# Mutating a nanobody against a translation elongation factor-like protein

The starting design was a 120-residue nanobody (VHH) set against a translation elongation factor-like protein from the Microgenomates group, possibly a single domain of it. Both chains are numbered sequentially, without antibody numbering.

Target: MAKEGKKVGIVTHFYDKLGVGIIKLEGPLKKGDHLRFEGHSTNFDQVVSEMQFDHKDIDSGAKGKEVGIKLDDKVREGDKVYLV

Starting nanobody: QVQLQESGGGLVQAGGSLRLSCAASGSFSRFDRMGWYRQAPGKQRELLASIGSGGSTDYADSVKDRFTISRDNAKNTVYLQINSLKPEDTAVYYCNSYPPFVPAGELSYWGQGTQVTVSS

CDR1 lay against target strand residues H13, Y15, I22 and E66, while CDR2 followed a target loop at D54 and K56. CDR3 touched target Y15, L18 and H55 and placed its F101 among target V20, E50–Q52 and G68–K70. All structures and binding effects here were computed rather than measured, and may be mistaken.

## 1. Y98N

Y98N left predicted binding about unchanged. The CDR3 tyrosine had packed against target H55 and made a backbone hydrogen bond to it, whereas asparagine hardly reached it. That contact seemed dispensable, but the starting design remained the running best.

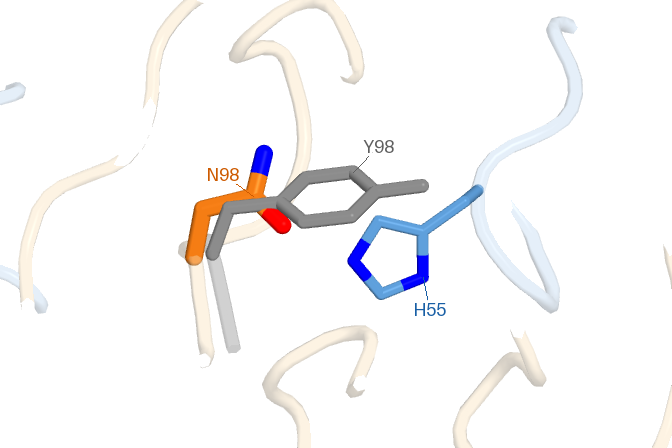
Y98N beside target H55, with the old side chain gray, the new one orange and target residues blue. The close-ups each come from a single predicted structure, whose polar contacts are dashed; the text counts only contacts that most of the models share.

## 2. G54H+L107Y

G54H+L107Y was predicted to bind more tightly and became the running best. In CDR2, histidine kept glycine's backbone hydrogen bond to target D54 and added packing against target F53 and D54. In CDR3, tyrosine settled against target L18, which leucine had only grazed. Either ring, or both, may have helped by covering more surface.

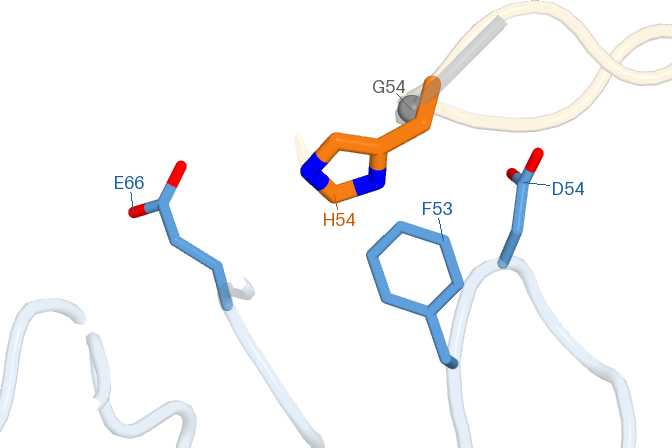
G54H with target F53, D54 and E66.

## 3. F31L+H54I

The predicted effect of F31L+H54I was negative. Leucine in CDR1 reached target V67 but lost phenylalanine's contacts with target H13 and Y15. Isoleucine held target F53 but let go of D54. Three backbone hydrogen bonds elsewhere also vanished, suggesting that the loops sat less well.

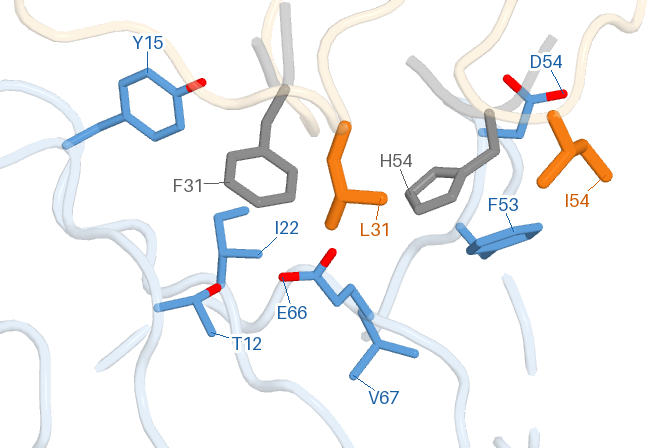
F31L+H54I with target Y15, I22, F53, D54, E66 and V67.

## 4. S29V+P99F

S29V+P99F was predicted to bind far more weakly. Serine had hydrogen-bonded to target H13 and Y15, and proline had packed against target Y15 and L18. The variant could not be placed reliably on the target, so its contacts offered no explanation. Losing a hydroxyl or replacing a rigid proline with a bulky ring might have been responsible.

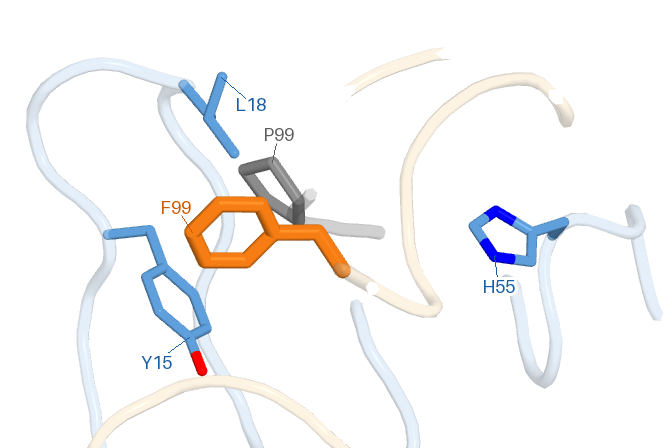
P99F with target Y15, L18 and H55.

## 5. S29D+F31H

S29D+F31H made little difference to predicted binding and was not kept. Aspartate preserved serine's hydrogen bonds to target H13 and Y15, though not its packing on Y15. Histidine gave up packing on target H13 but gained a hydrogen bond to target E66. These polar replacements seemed tolerated together, perhaps because gains offset losses.

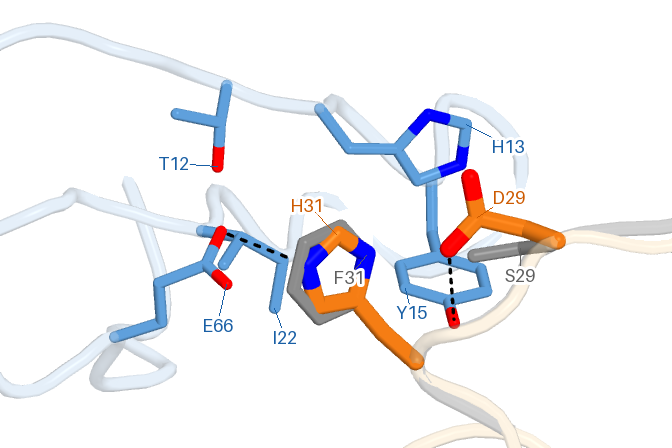
S29D+F31H with target H13, Y15, I22 and E66.

## 6. H54S+F101I

With H54S+F101I, predicted binding weakened. Serine still touched target F53 and hydrogen-bonded to target D54, but no longer packed against the latter. Isoleucine lost phenylalanine's contacts with target M51 and K70. Both side chains were smaller, so reduced packing at either site was a plausible cause.

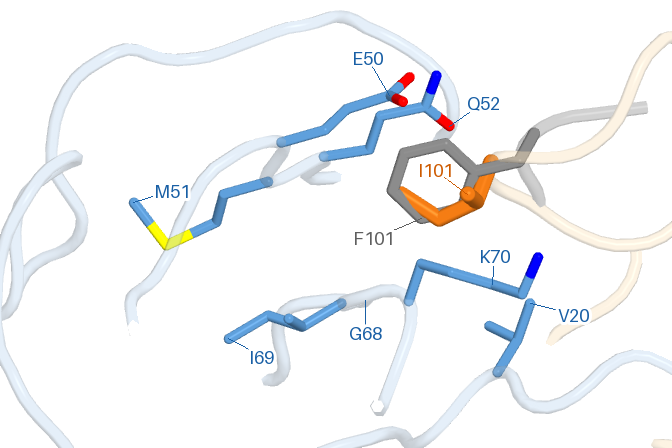
F101I among target V20, E50–Q52 and G68–K70.

## 7. P100D+F101Y

P100D+F101Y had a negative predicted effect. Proline had rested on target Y15 and H55; aspartate instead put a negative charge near target D54. Tyrosine shifted toward target Y15 and I22, keeping only Q52 and G68 of phenylalanine's partners. CDR3 appeared to have rearranged, and a new salt bridge from binder R33 to target D54 did not make up for it.

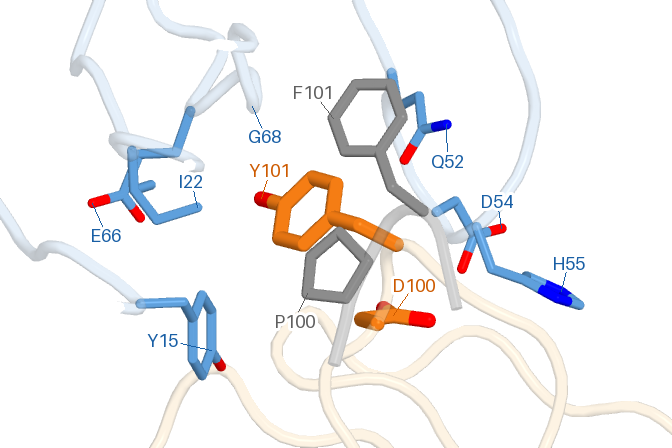
P100D+F101Y with target Y15, I22, Q52, D54, H55 and G68.

## 8. R30L

R30L was predicted to bind more weakly. The CDR1 arginine had formed a salt bridge with target E66, while leucine found no lasting partner. Since this mutation came alone, it pointed to the value of that charge pair.

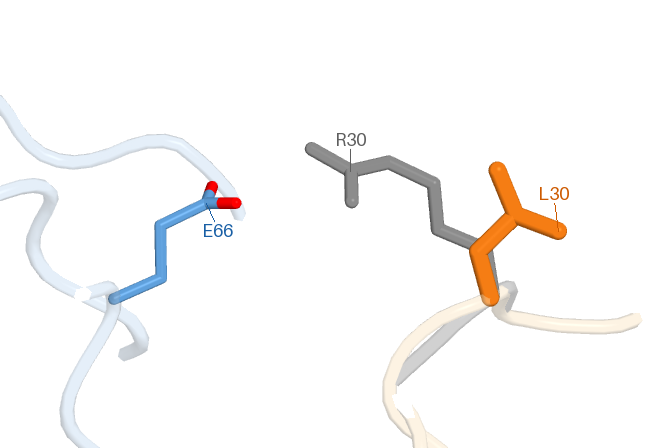
R30L near target E66.

## 9. G55T+S56W

Predicted binding also fell with G55T+S56W. Threonine, like glycine, only brushed target D54. Tryptophan kept the backbone hydrogen bond to that residue and packed on target K56, but lost serine's side-chain hydrogen bond to target D54. That loss, or strain from replacing a flexible glycine, may have outweighed the added packing.

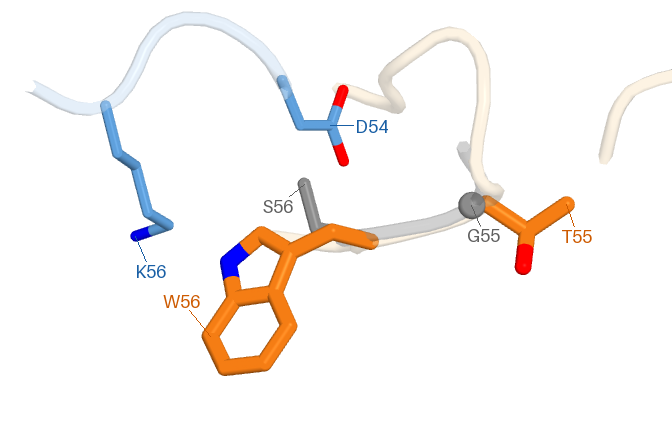
G55T+S56W with target D54 and K56.

## 10. F31Y

F31Y was predicted to bind more tightly, making it the running best. Tyrosine retained phenylalanine's packing against target H13, Y15, I22 and E66 and added hydrogen bonds to target T12 and E66. Binder H54 also gained a hydrogen bond to target E66. The hydroxyl probably helped by finding polar partners without sacrificing the ring's fit.

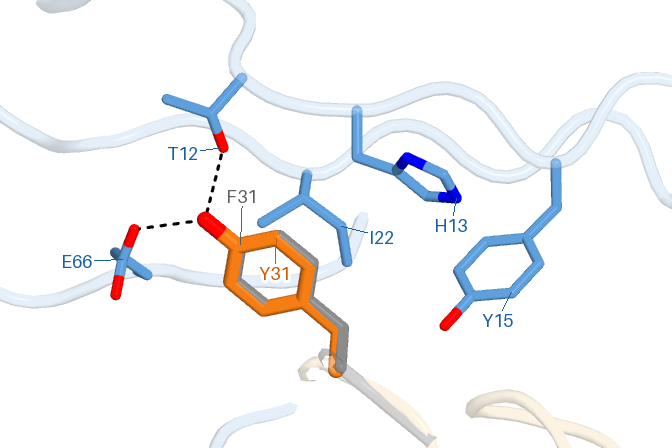
F31Y with target T12, H13, Y15, I22 and E66.

## 11. S29A+Y98L

For S29A+Y98L, the predicted effect was strongly negative. Alanine lost serine's hold on target H13 and Y15, and leucine scarcely touched target H55. Binder Y31 also lost its hydrogen bonds to target T12 and E66. Because Y98N had given up the same H55 contact harmlessly, S29A was the likelier cause, though it was not tested alone.

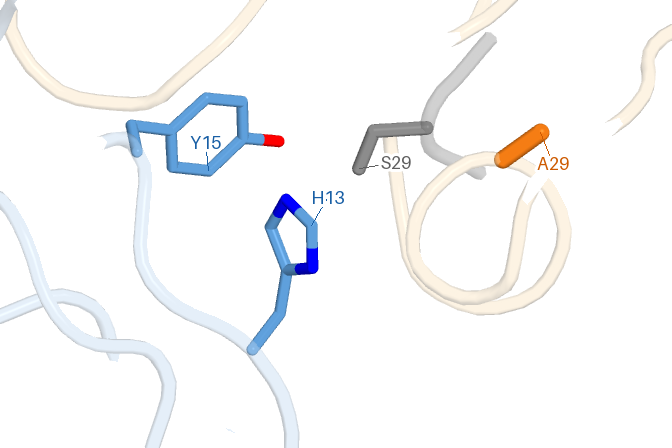
S29A with target H13 and Y15.

## 12. D32E+F101Y

D32E+F101Y was predicted to bind more weakly. Lengthening the CDR1 aspartate to glutamate cost its backbone and side-chain hydrogen bonds to target Y15. This time tyrosine kept all of phenylalanine's packing and added hydrogen bonds to the target backbone. A loosened CDR1 could explain the decline, but a cost from burying tyrosine's hydroxyl could not be excluded.

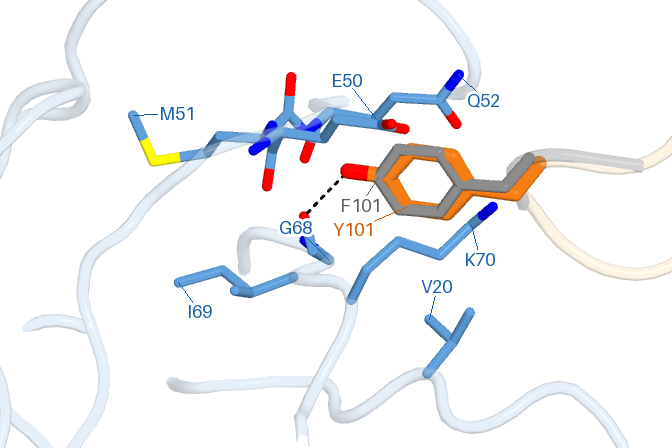
F101Y among target V20, E50–Q52 and G68–K70.

## 13. F101H

On its own, F101H had a negative predicted effect. Histidine gained a hydrogen bond to the backbone of target G68 but lost contact with target I69. This site apparently valued nonpolar packing above an extra hydrogen bond.

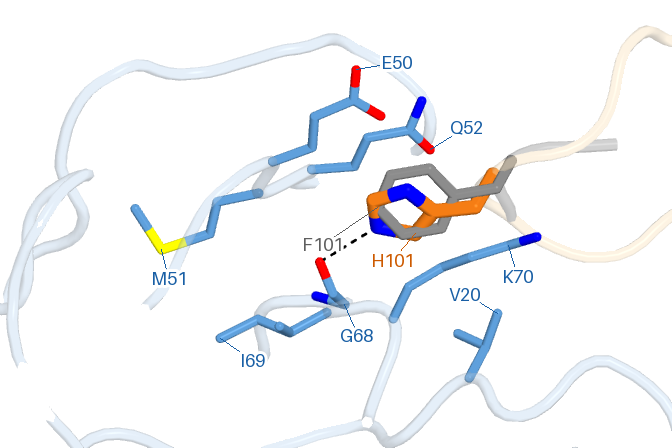
F101H among target V20, E50–Q52 and G68–K70.

## 14. S29P+Y107S

S29P+Y107S weakened predicted binding. Proline lost serine's contacts with target H13 and Y15, and the new serine in CDR3 lost tyrosine's packing on target L18. Binder D32 also lost its backbone hydrogen bond to target Y15. Either mutation could have accounted for the result.

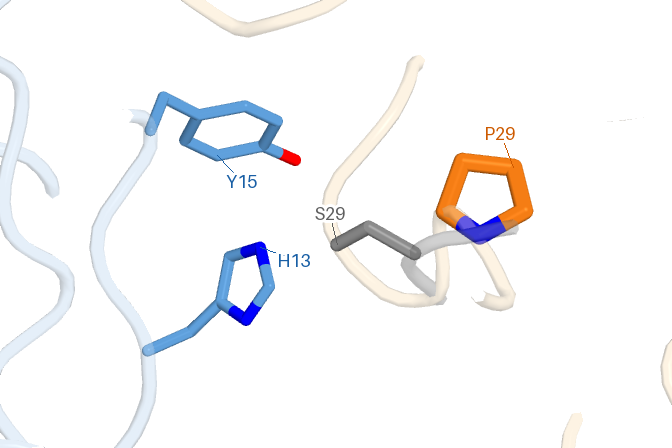
S29P with target H13 and Y15.

## 15. S53D+F101M

S53D+F101M was predicted to bind far more tightly and became the running best. Methionine kept all of phenylalanine's packing partners and its backbone hydrogen bond to target Q52. Aspartate in CDR2 kept serine's backbone hydrogen bond to target D54, while bringing like charges together. The contacts did not explain so large a gain. Flexible, nonpolar methionine may have fitted more snugly, but neither mutation was tested separately.

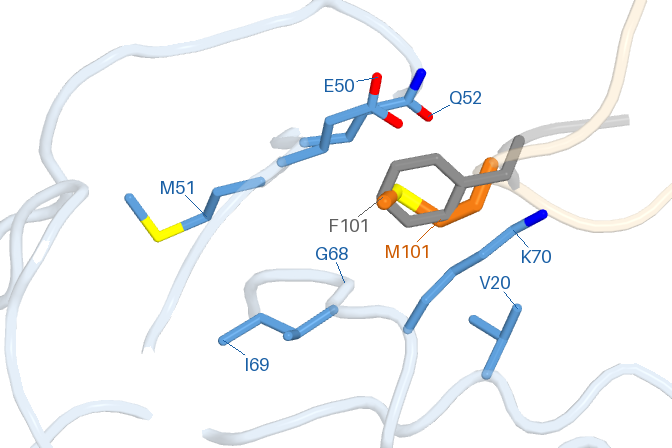
F101M among target V20, E50–Q52 and G68–K70.

## 16. G52L

G52L was predicted to bind far more weakly. Leucine packed against target D54 and H55, which glycine had only skimmed, but binder D53, H54 and G55 all lost their backbone hydrogen bonds to target D54. The added bulk probably pushed CDR2 out of position.

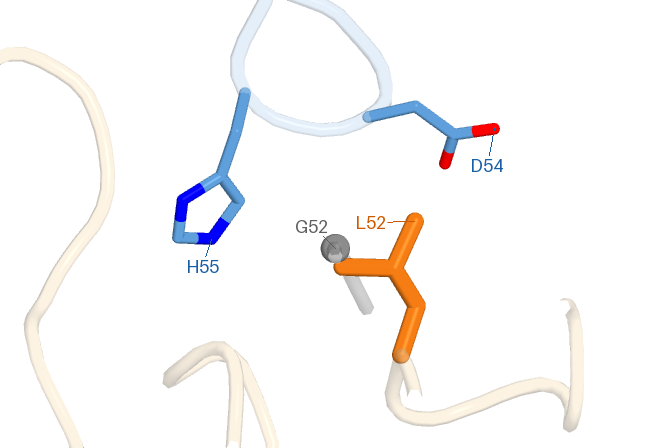
G52L with target D54 and H55.

## What this target wants from a binder

The best design overall was variant 15, carrying F31Y+S53D+G54H+F101M+L107Y. It had a confidently modelled interface and was predicted to bind far more tightly than the starting design.

Final nanobody: QVQLQESGGGLVQAGGSLRLSCAASGSFSRYDRMGWYRQAPGKQRELLASIGDHGSTDYADSVKDRFTISRDNAKNTVYLQINSLKPEDTAVYYCNSYPPMVPAGEYSYWGQGTQVTVSS

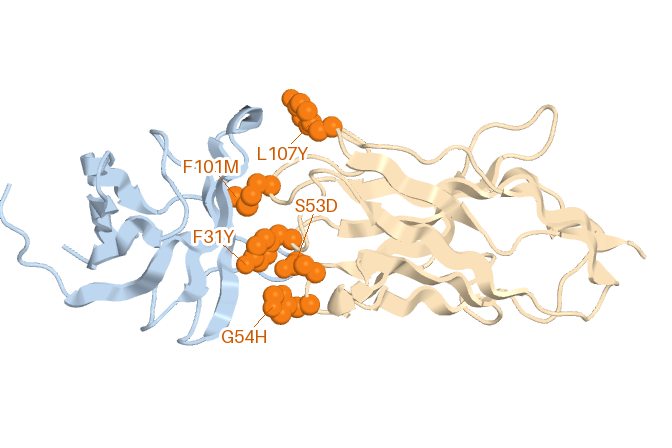
The final complex, with the target pale blue, the binder pale orange and side chains that differ from the start as orange spheres.

In CDR1, the predictions favored a small hydrogen-bonding residue at 29 facing target H13 and Y15, arginine at 30 for target E66, and tyrosine at 31 to combine packing with hydrogen bonds. Aspartate at 32 held target Y15 where glutamate did not.

In CDR2, they favored a backbone free to hydrogen-bond to target D54, with glycine at 52 leaving room. The best design had D53, H54, G55 and S56 there, though these positions were only changed in paired mutations.

In CDR3, they favored a nonpolar side chain at 101 spanning target V20, E50–Q52 and G68–K70, with methionine in the best design. Prolines at 99 and 100 and tyrosine at 107 covered target Y15, L18 and H55, while Y98 seemed to matter little.

The predictions argued against bulk at 52, leucine in place of the charge at 30 and histidine at 101. More tentatively, because the mutations came in pairs, they also disfavored nonpolar residues at 29, isoleucine or tyrosine at 101, and replacing either CDR3 proline.